The target is a Cof-like hydrolase from Bacteroidales, or possibly one domain of it.

Target sequence: MDDKTQHPINAAYRGTLMDTLGITFTHLSPGRTEAVMQVDKRVCQPFGLLHGGATLALAESVAGQGSLTLCTPDEMAAGIQVSGNHISPAKEGDQVHAVGTLVHQGRSSHIWNIDIFTSAGRLVSTVRVVNSILKRK

Starting binder, a 76-residue minibinder: GPEPLTEAQERVLANNGYLRIDYLRDAGDDTADALEIIAIAQEMIEGVETGDYDPEVLVQLAQEYAEVVDRWLRNR

This is the structural model for those sequences.
Amino acid sequence: MDDKTQHPINAAYRGTLMDTLGITFTHLSPGRTEAVMQVDKRVCQPFGLLHGGATLALAESVAGQGSLTLCTPDEMAAGIQVSGNHISPAKEGDQVHAVGTLVHQGRSSHIWNIDIFTSAGRLVSTVRVVNSILKRK
Amino acid sequence: GPEPLTEAQERVLANNGYLRIDYLRDAGDDTADALEIIAIAQEMIEGVETGDYDPEVLVQLAQEYAEVVDRWLRNR
């Protein structure tokens, strides 16, 4: 078992979709968020390729937690748009690496770009996510 | 031993903690496990926001949080 799945920051995601899909956050700083996900049967389409929807879920998770590095305690981030271009396949047995970069930080919205790669560095998908920033209470 | 959290990681931990507390309270979940999750999340948030806690203590609290969440899920 990779120690990254045991890293304390990932404790925050226990009992969420990120946990269910096996998404492990490996870097969190203002404006840059990274995560990995094993391509196993639970995230594959029937032919054994990484499901495009699972790729979008990974990207949205990266952007959502990325926005939380920028939010004050009375703010929350809610995804309002995710749009992706799937460039090449990943297959069962691969690990994919998502790199999220903040494109725009507005008063009420954040825009993220998330590029997703195989371990060999081949681009799998490029995704744009827009988060709305709301008051939590 | 586990590595200390960075400032950005602490912020994310605290912000997710706020969301979990809000959920459990809004759901009216008063089980022992839910109350323990809230208590640990509150302690982590306090440590992050005040800066009074040893970073290694925050890492230990995050680990305990994950264990209680696992137990809470099994008992639901």
């Amino acid at each position: 078992m990779d120690d990254k799945t045991q890293h304390p920051i990932n404790a925050a995601y226990r009992g969420t979709l990120m946990d269910t899909l096996g998404i492990t956050f490996t870097h969190l700083s203002p404006g840059r968020t990274e995560a990995v996900m094993q391509v196993d049967k639970r995230v594959c389409q029937p032919f054994g390729l990484l499901h495009g929807g699972a790729t979008l879920a990974l990207a949205e998770s990266v952007a959502g937690q990325g926005s939380l590095t920028l939010c004050t305690p009375d703010e929350m981030a809610a995804g309002i748009q995710v749009s992706g271009n799937h460039i090449s396949p990943a297959k069962e047995g691969d690990q994919v690496h998502a790199v999220g970069t903040l494109v725009h930080q507005g008063r009420s919205s954040h825009i993220w770009n998330i590029d997703i790669f195989t371990s060999a560095g081949r681009l799998v998908s490029t995704v744009r996510v827009v988060n709305s920033i709301l008051k939590r209470k | 031993g586990p590595e200390p959290l960075t400032e950005a990681q602490e912020r994310v931990l605290a912000n997710n903690g706020y969301l979990r507390i809000d959920y459990l309270r809004d759901a009216g979940d008063d089980t022992a496990d839910a109350l323990e999750i809230i208590a640990i999340a509150q302690e982590m948030i306090e440590g992050v926001e005040t800066g009074d806690y040893d970073p290694e203590v925050l890492v230990q609290l995050a680990q305990e949080y994950a264990e209680v969440v696992d137990r809470w899920l099994r008992n639901r």

Every structure and binding effect described here is computed, not measured.

The first design changes M to Q at position 44 of the binder. M44 sits in the second helix and makes no steady contact with the target. Each design is built on the best one so far and compared with it; we call that the reference, and for now it is the starting binder. In the Q44 variant, the predicted bond with the target is far weaker than in the reference, and no reliable bound structure emerges. Interface contacts don't explain this. One possibility is that methionine helps hold the binder's helices together in a way that polar glutamine cannot.

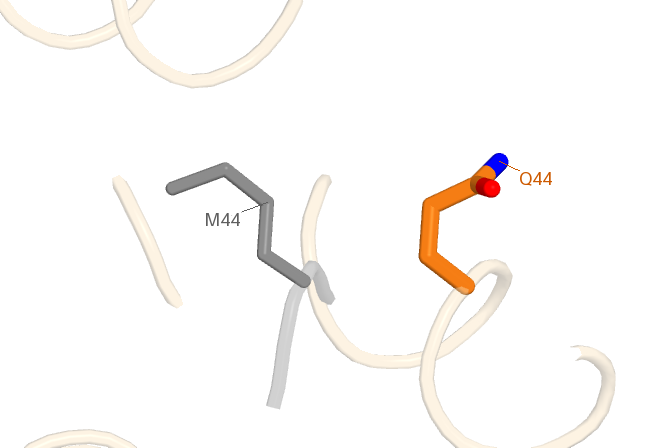
M to Q at position 44, laid onto the reference pose with no target residue near enough to draw; in the close-ups, old side chains are gray, new ones orange and target residues blue. These views use one predicted model apiece and draw its polar contacts as dashes; some don't hold up in repeat predictions, and the text doesn't count them.

Next come two edits in the third helix, A to Q at position 66 and V to W at position 69. Both old residues lie against the target's R14, and A66 also touches its A11. The computed verdict is much weaker binding, with no dependable placement on the target. Both replacements are larger, so they may crowd the space around R14, though we can't assign the loss to either one.

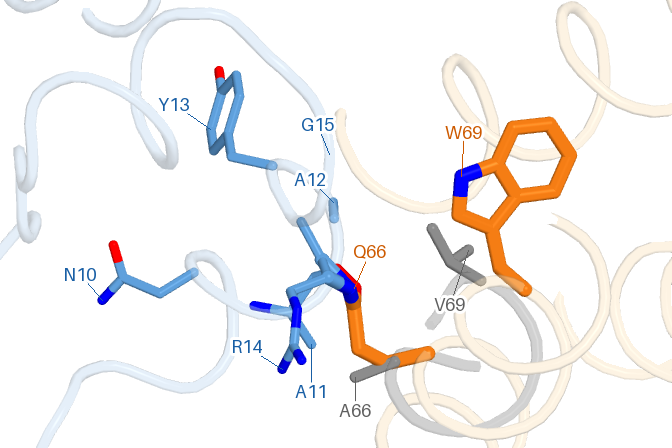
A to Q at position 66 and V to W at position 69, with target residues N10 through G15.

In the first helix, a design changes R to F at position 11. The binder's R11 rests on the target's T69 and hydrogen-bonds to the backbone of T69 and C71. For this variant, predicted affinity falls relative to the reference, and the pose becomes uncertain. Arginine is well suited to donating hydrogen bonds to backbone carbonyls near the end of a helix. A phenyl ring has no such donors, which probably accounts for the drop.

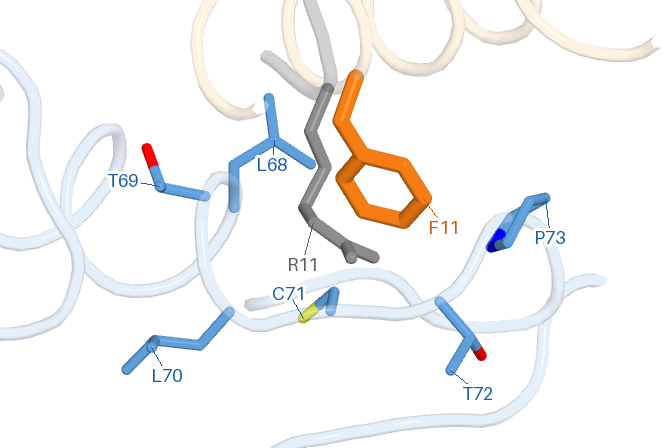
R to F at position 11, with target residues L68 through P73.

About a turn earlier, the edit is A to K at position 8. The binder's A8 nestles against the target's S29 and T69. Lysine here is expected to weaken affinity greatly, and the complex no longer takes a clear shape. When a side chain as short as alanine already reaches the target, there may be little room for a long, charged one.

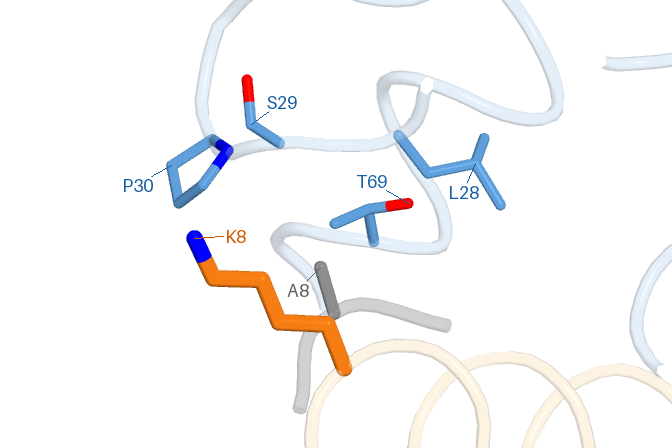
A to K at position 8, with the target's L28, S29, P30 and T69.

Another design changes N to Y at position 15, also in the first helix. N15 touches the target's L68 and hydrogen-bonds to the backbone of L68 and C71. Modelled binding under this edit is severely impaired, with no convincing pose. Tyrosine gives up the amide's hydrogen bonds, and it also brings a large, rigid ring that may not fit so close to the target's backbone.

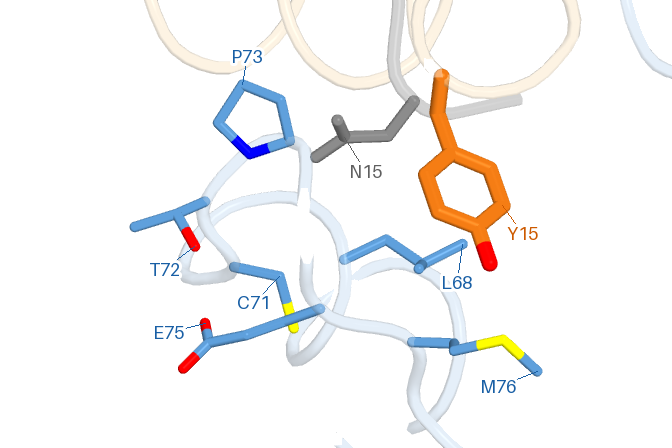
N to Y at position 15, with the target's L68, C71, T72, P73, E75 and M76.

Farther along that helix, R to Y at position 20 comes with D to E at position 22. The binder's R20 hydrogen-bonds to the backbone of the target's R14, while D22 forms a salt bridge with the target's R136. In this variant, the bond with the target is predicted to be far weaker than in the reference, and the binder finds no settled position. Glutamate keeps the negative charge, whereas tyrosine changes the chemistry entirely. That makes position 20 the likelier culprit, but the pair doesn't separate the effects.

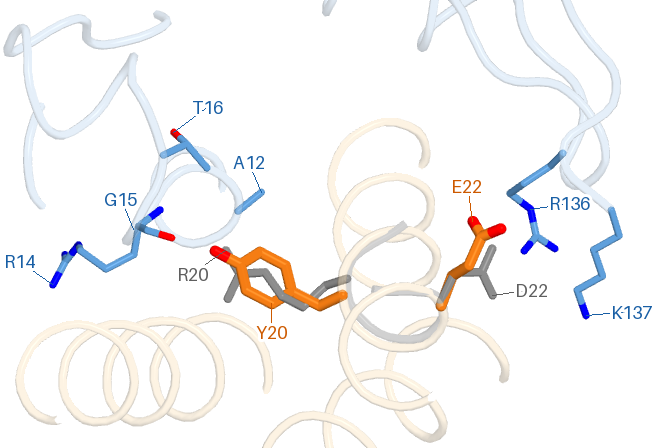
R to Y at position 20 and D to E at position 22, laid onto the reference pose, with the target's A12, R14, G15, T16, R136 and K137.

The next design combines Y to Q at position 18 with A to F at position 62. Y18, in the first helix, leans on the target's P73 and R136. A62, in the third, only grazes the target's P8 and A11. The prediction is a large loss of binding, without a trustworthy structure to inspect. Removing the ring at 18 could cost packing, adding one at 62 could cause a clash, or both could matter.

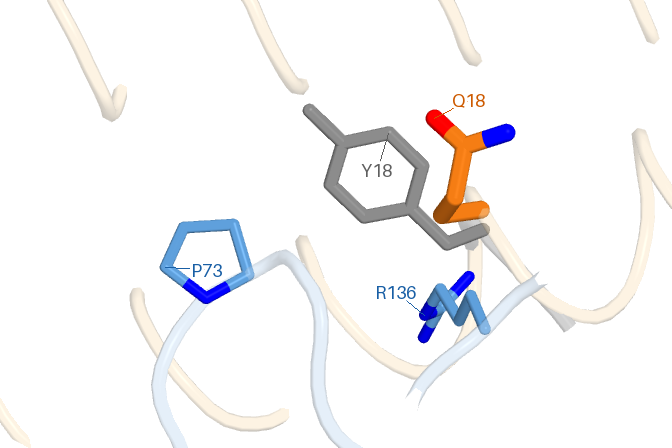
Y to Q at position 18, with the target's P73 and R136.

Near the start of the first helix, a design changes Q to E at position 9. The binder's Q9 lies against the target's I9 and L28. For the E9 variant, computed affinity rises relative to the reference. Glutamate keeps both contacts and adds a hydrogen bond to the target's H7. It has nearly the same shape as glutamine, so it probably preserves the fit while offering histidine a better acceptor. This design becomes the reference, and E9 carries forward.

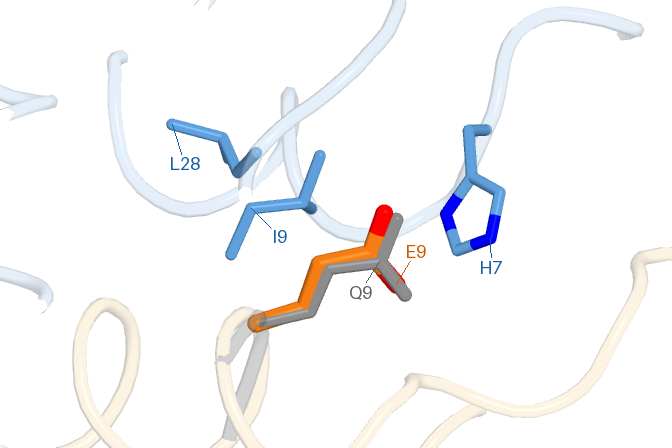
Q to E at position 9, with the target's H7, I9 and L28.

Next door, the edit is A to L at position 8. In the new reference, the binder's A8 touches the target's T69. Leucine is predicted to weaken affinity sharply and leaves the binding mode unresolved. Since an uncharged side chain fares badly here just as lysine does, size looks like the shared problem.

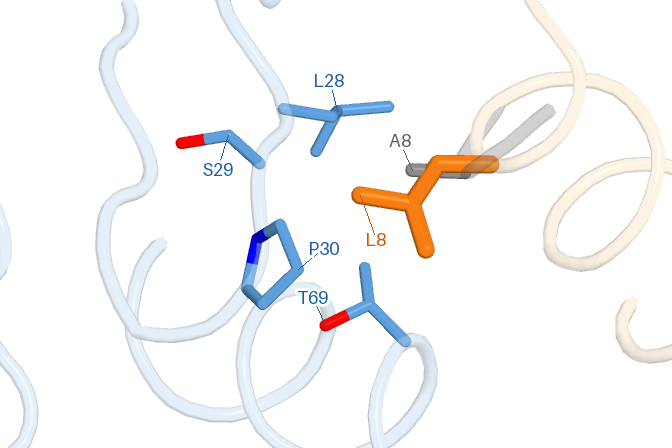
A to L at position 8, with the target's L28, S29, P30 and T69.

Another design pairs A to S at position 8 with N to P at position 16. A8 contacts the target's T69, and N16, in the middle of the first helix, hydrogen-bonds to the target's Q65. Predicted binding under these edits is badly impaired, and no clear pose remains. Proline lacks a backbone NH and tends to break helices, so it is a natural suspect. With that edit present, we can't tell whether serine alone would be tolerated at 8.

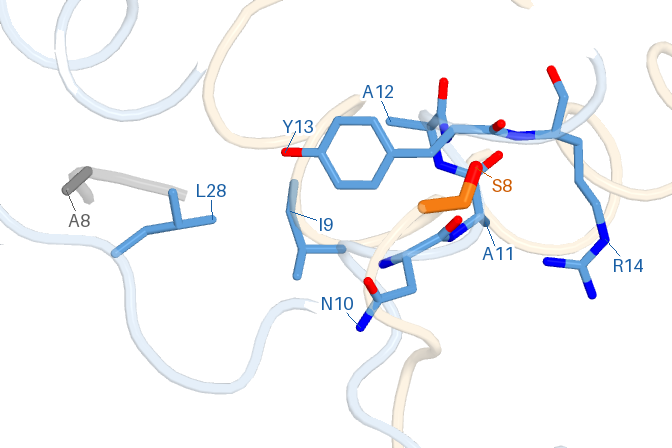
A to S at position 8, laid onto the reference pose, with target residues I9 through R14 and L28.

In the loop before the first helix, a design changes E to A at position 3. The binder's E3 just brushes the target's H7 and P8. In the A3 variant, the modelled bond with the target is about as strong as in the reference. Alanine keeps only a faint contact with P8, suggesting that this side chain contributes little. The reference keeps E3.

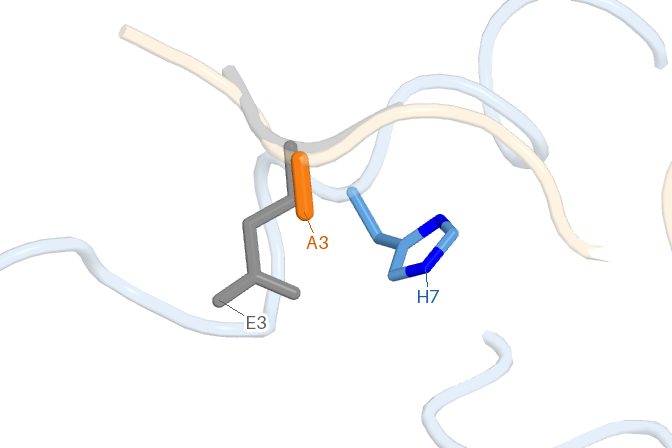
E to A at position 3, with the target's H7.

Now the edit is R to M at position 20, by itself. The binder's R20 supplies the hydrogen bond to the backbone of the target's R14. Binding is computed to be much weaker, with no firm placement of the binder. Methionine is long and flexible like arginine but has neither its charge nor its donors. Length alone seems insufficient, and arginine's polar tip is probably what counts.

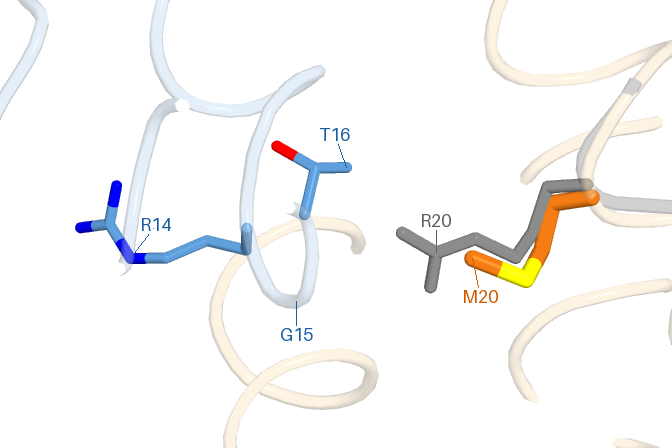
R to M at position 20, laid onto the reference pose, with the target's R14, G15 and T16.

Two edits in the first helix follow, N to L at position 15 and G to L at position 17. N15 touches the target's L68 and hydrogen-bonds to the backbone at L68 and C71, while G17 has no lasting target contact. For this variant, predicted affinity rises. L15 gives up the hydrogen bonds but fits against the target's L68 and P73, and L17 barely reaches its A12. Elsewhere, the binder's L13 and L58 pick up the target's P8, and N16 picks up Y13. The binder's L5 loses the target's I9, and A66 loses A11.

Leucine at 15 may suit this nonpolar patch, and replacing glycine at 17 may steady the helix; neither gets the credit alone. Because the hydrogen bonds at 15 prove dispensable here, tyrosine's earlier trouble looks more like a matter of bulk or shape. This design becomes the reference, carrying L15 and L17 along with E9.

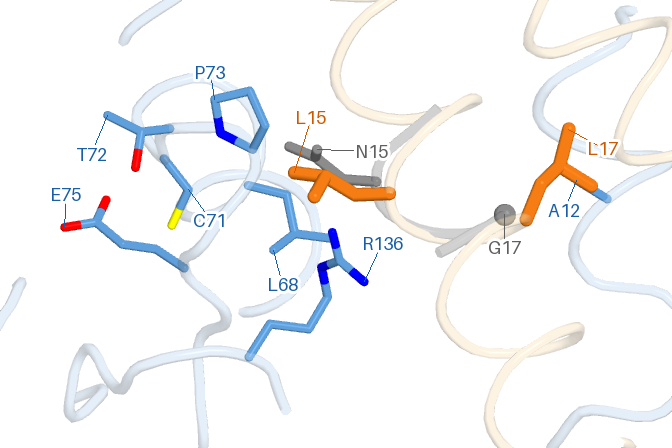
N to L at position 15 and G to L at position 17, with the target's A12, L68, C71, T72, P73, E75 and R136.

The next edit is Y to R at position 18. In the current reference, the binder's Y18 rests against the target's R136. The swap is expected to leave affinity about where it is. R18 lies against the same residue despite the like charge, while the binder's N16 loses its contact with the target's Y13. Arginine's long chain and flat tip can plausibly stand in for the ring, so an aromatic residue does not appear essential. The reference keeps Y18.

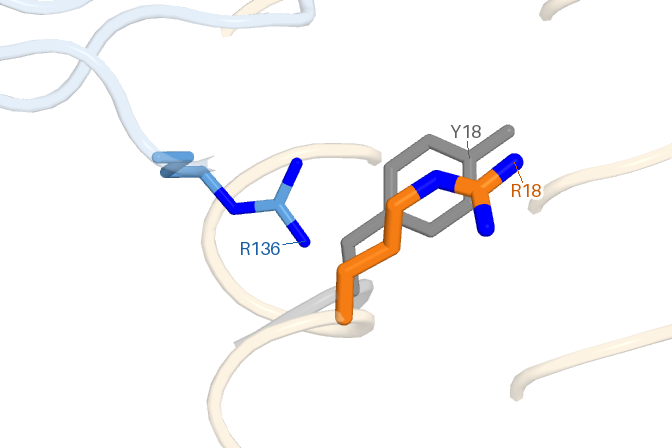
Y to R at position 18, with the target's R136.

Another design joins N to L at position 16 with V to E at position 59. N16 touches the target's Y13 and hydrogen-bonds to its Q65, and V59, in the third helix, sits on the target's P8. Modelled binding under these edits is roughly preserved. L16 trades the hydrogen bond for packing against the target's A12 and Y13, and E59 only skims its Q6 and P8. The binder's A8 also loses contact with the target's T69, and R11 loses its bond to the backbone of C71. Gains and losses may simply cancel, and neither edit is kept.

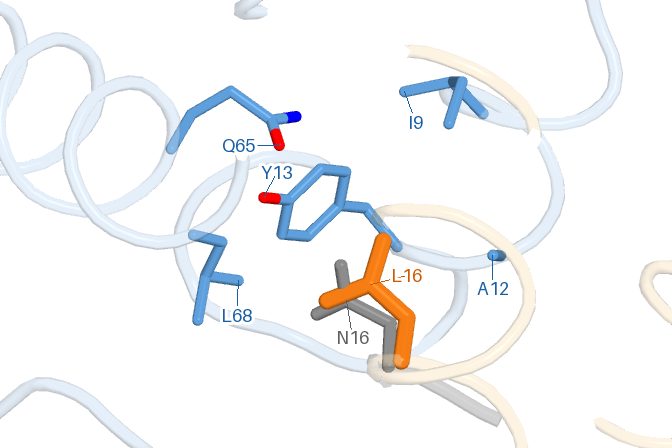
N to L at position 16, with the target's I9, A12, Y13, Q65 and L68.

A further design combines N to Y at position 16 with R to N at position 20. N16 contacts the target's Y13 and Q65, and R20 bonds to the backbone of its R14. In this variant, the predicted bond with the target is far weaker than in the reference. Y16 lies against the target's Y13 and L68, the shorter N20 bonds to the backbone of A12 instead, and the binder's Y65 gains a contact with A11. Meanwhile L15 loses the target's P73, and both the Y18 contact and the D22 salt bridge with the target's R136 disappear. The helix may have shifted away from that side of the site. The loss fits the other replacements of R20, though tyrosine's bulk could contribute too.

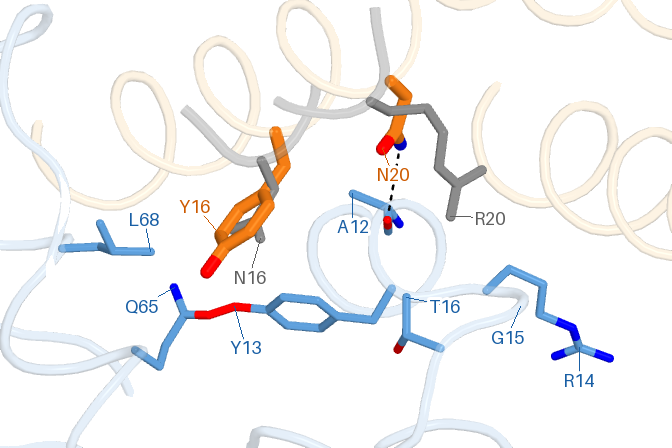
N to Y at position 16 and R to N at position 20, with target residues A12 through T16, Q65 and L68.

The best design overall carries three edits: Q to E at position 9, N to L at position 15 and G to L at position 17. It is predicted to bind far better than the starting binder, with a confidently modelled interface.

Final binder: GPEPLTEAEERVLALNLYLRIDYLRDAGDDTADALEIIAIAQEMIEGVETGDYDPEVLVQLAQEYAEVVDRWLRNR

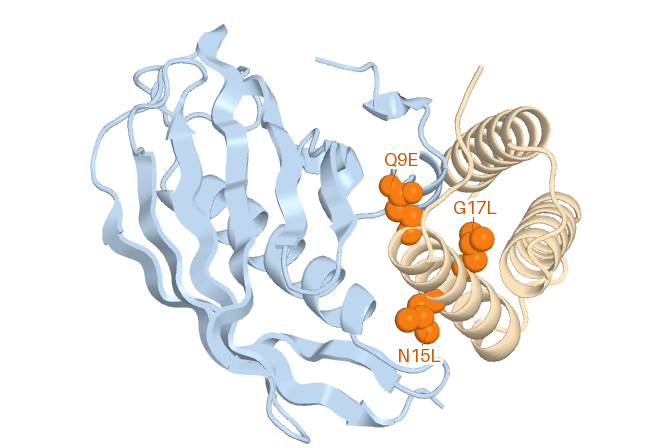
The whole final complex, with the target in pale blue, the binder in pale orange and side chains that differ from the start as orange spheres.

For this target, the predictions favor a binder whose first helix carries much of the interface. They favor a small alanine at 8 beside the target's T69, glutamate at 9 to meet its H7, and arginines at 11 and 20 to hydrogen-bond to its backbone. Leucine at 15, against the target's L68 and P73, is favored together with leucine at 17. In the final model, the binder's V12 lies on the target's I9, L68 and T69, and D22 pairs with its R136, though neither position is tested alone. Position 18 accepts tyrosine or arginine, position 16 accepts leucine at least alongside E59, and position 3 seems to matter little.

The binder's third helix supplies the rest, with L58, V59 and A62 around the target's P8, and A66, V69 and a salt-bridging D70 at its R14. Paired edits suggest keeping 62, 66 and 69 compact and keeping proline out of the first helix. Single edits argue more directly against large side chains at 8, tyrosine at 15, nonpolar replacements for the arginines at 11 and 20, and glutamine in place of M44, even though that residue makes no steady contact with the target.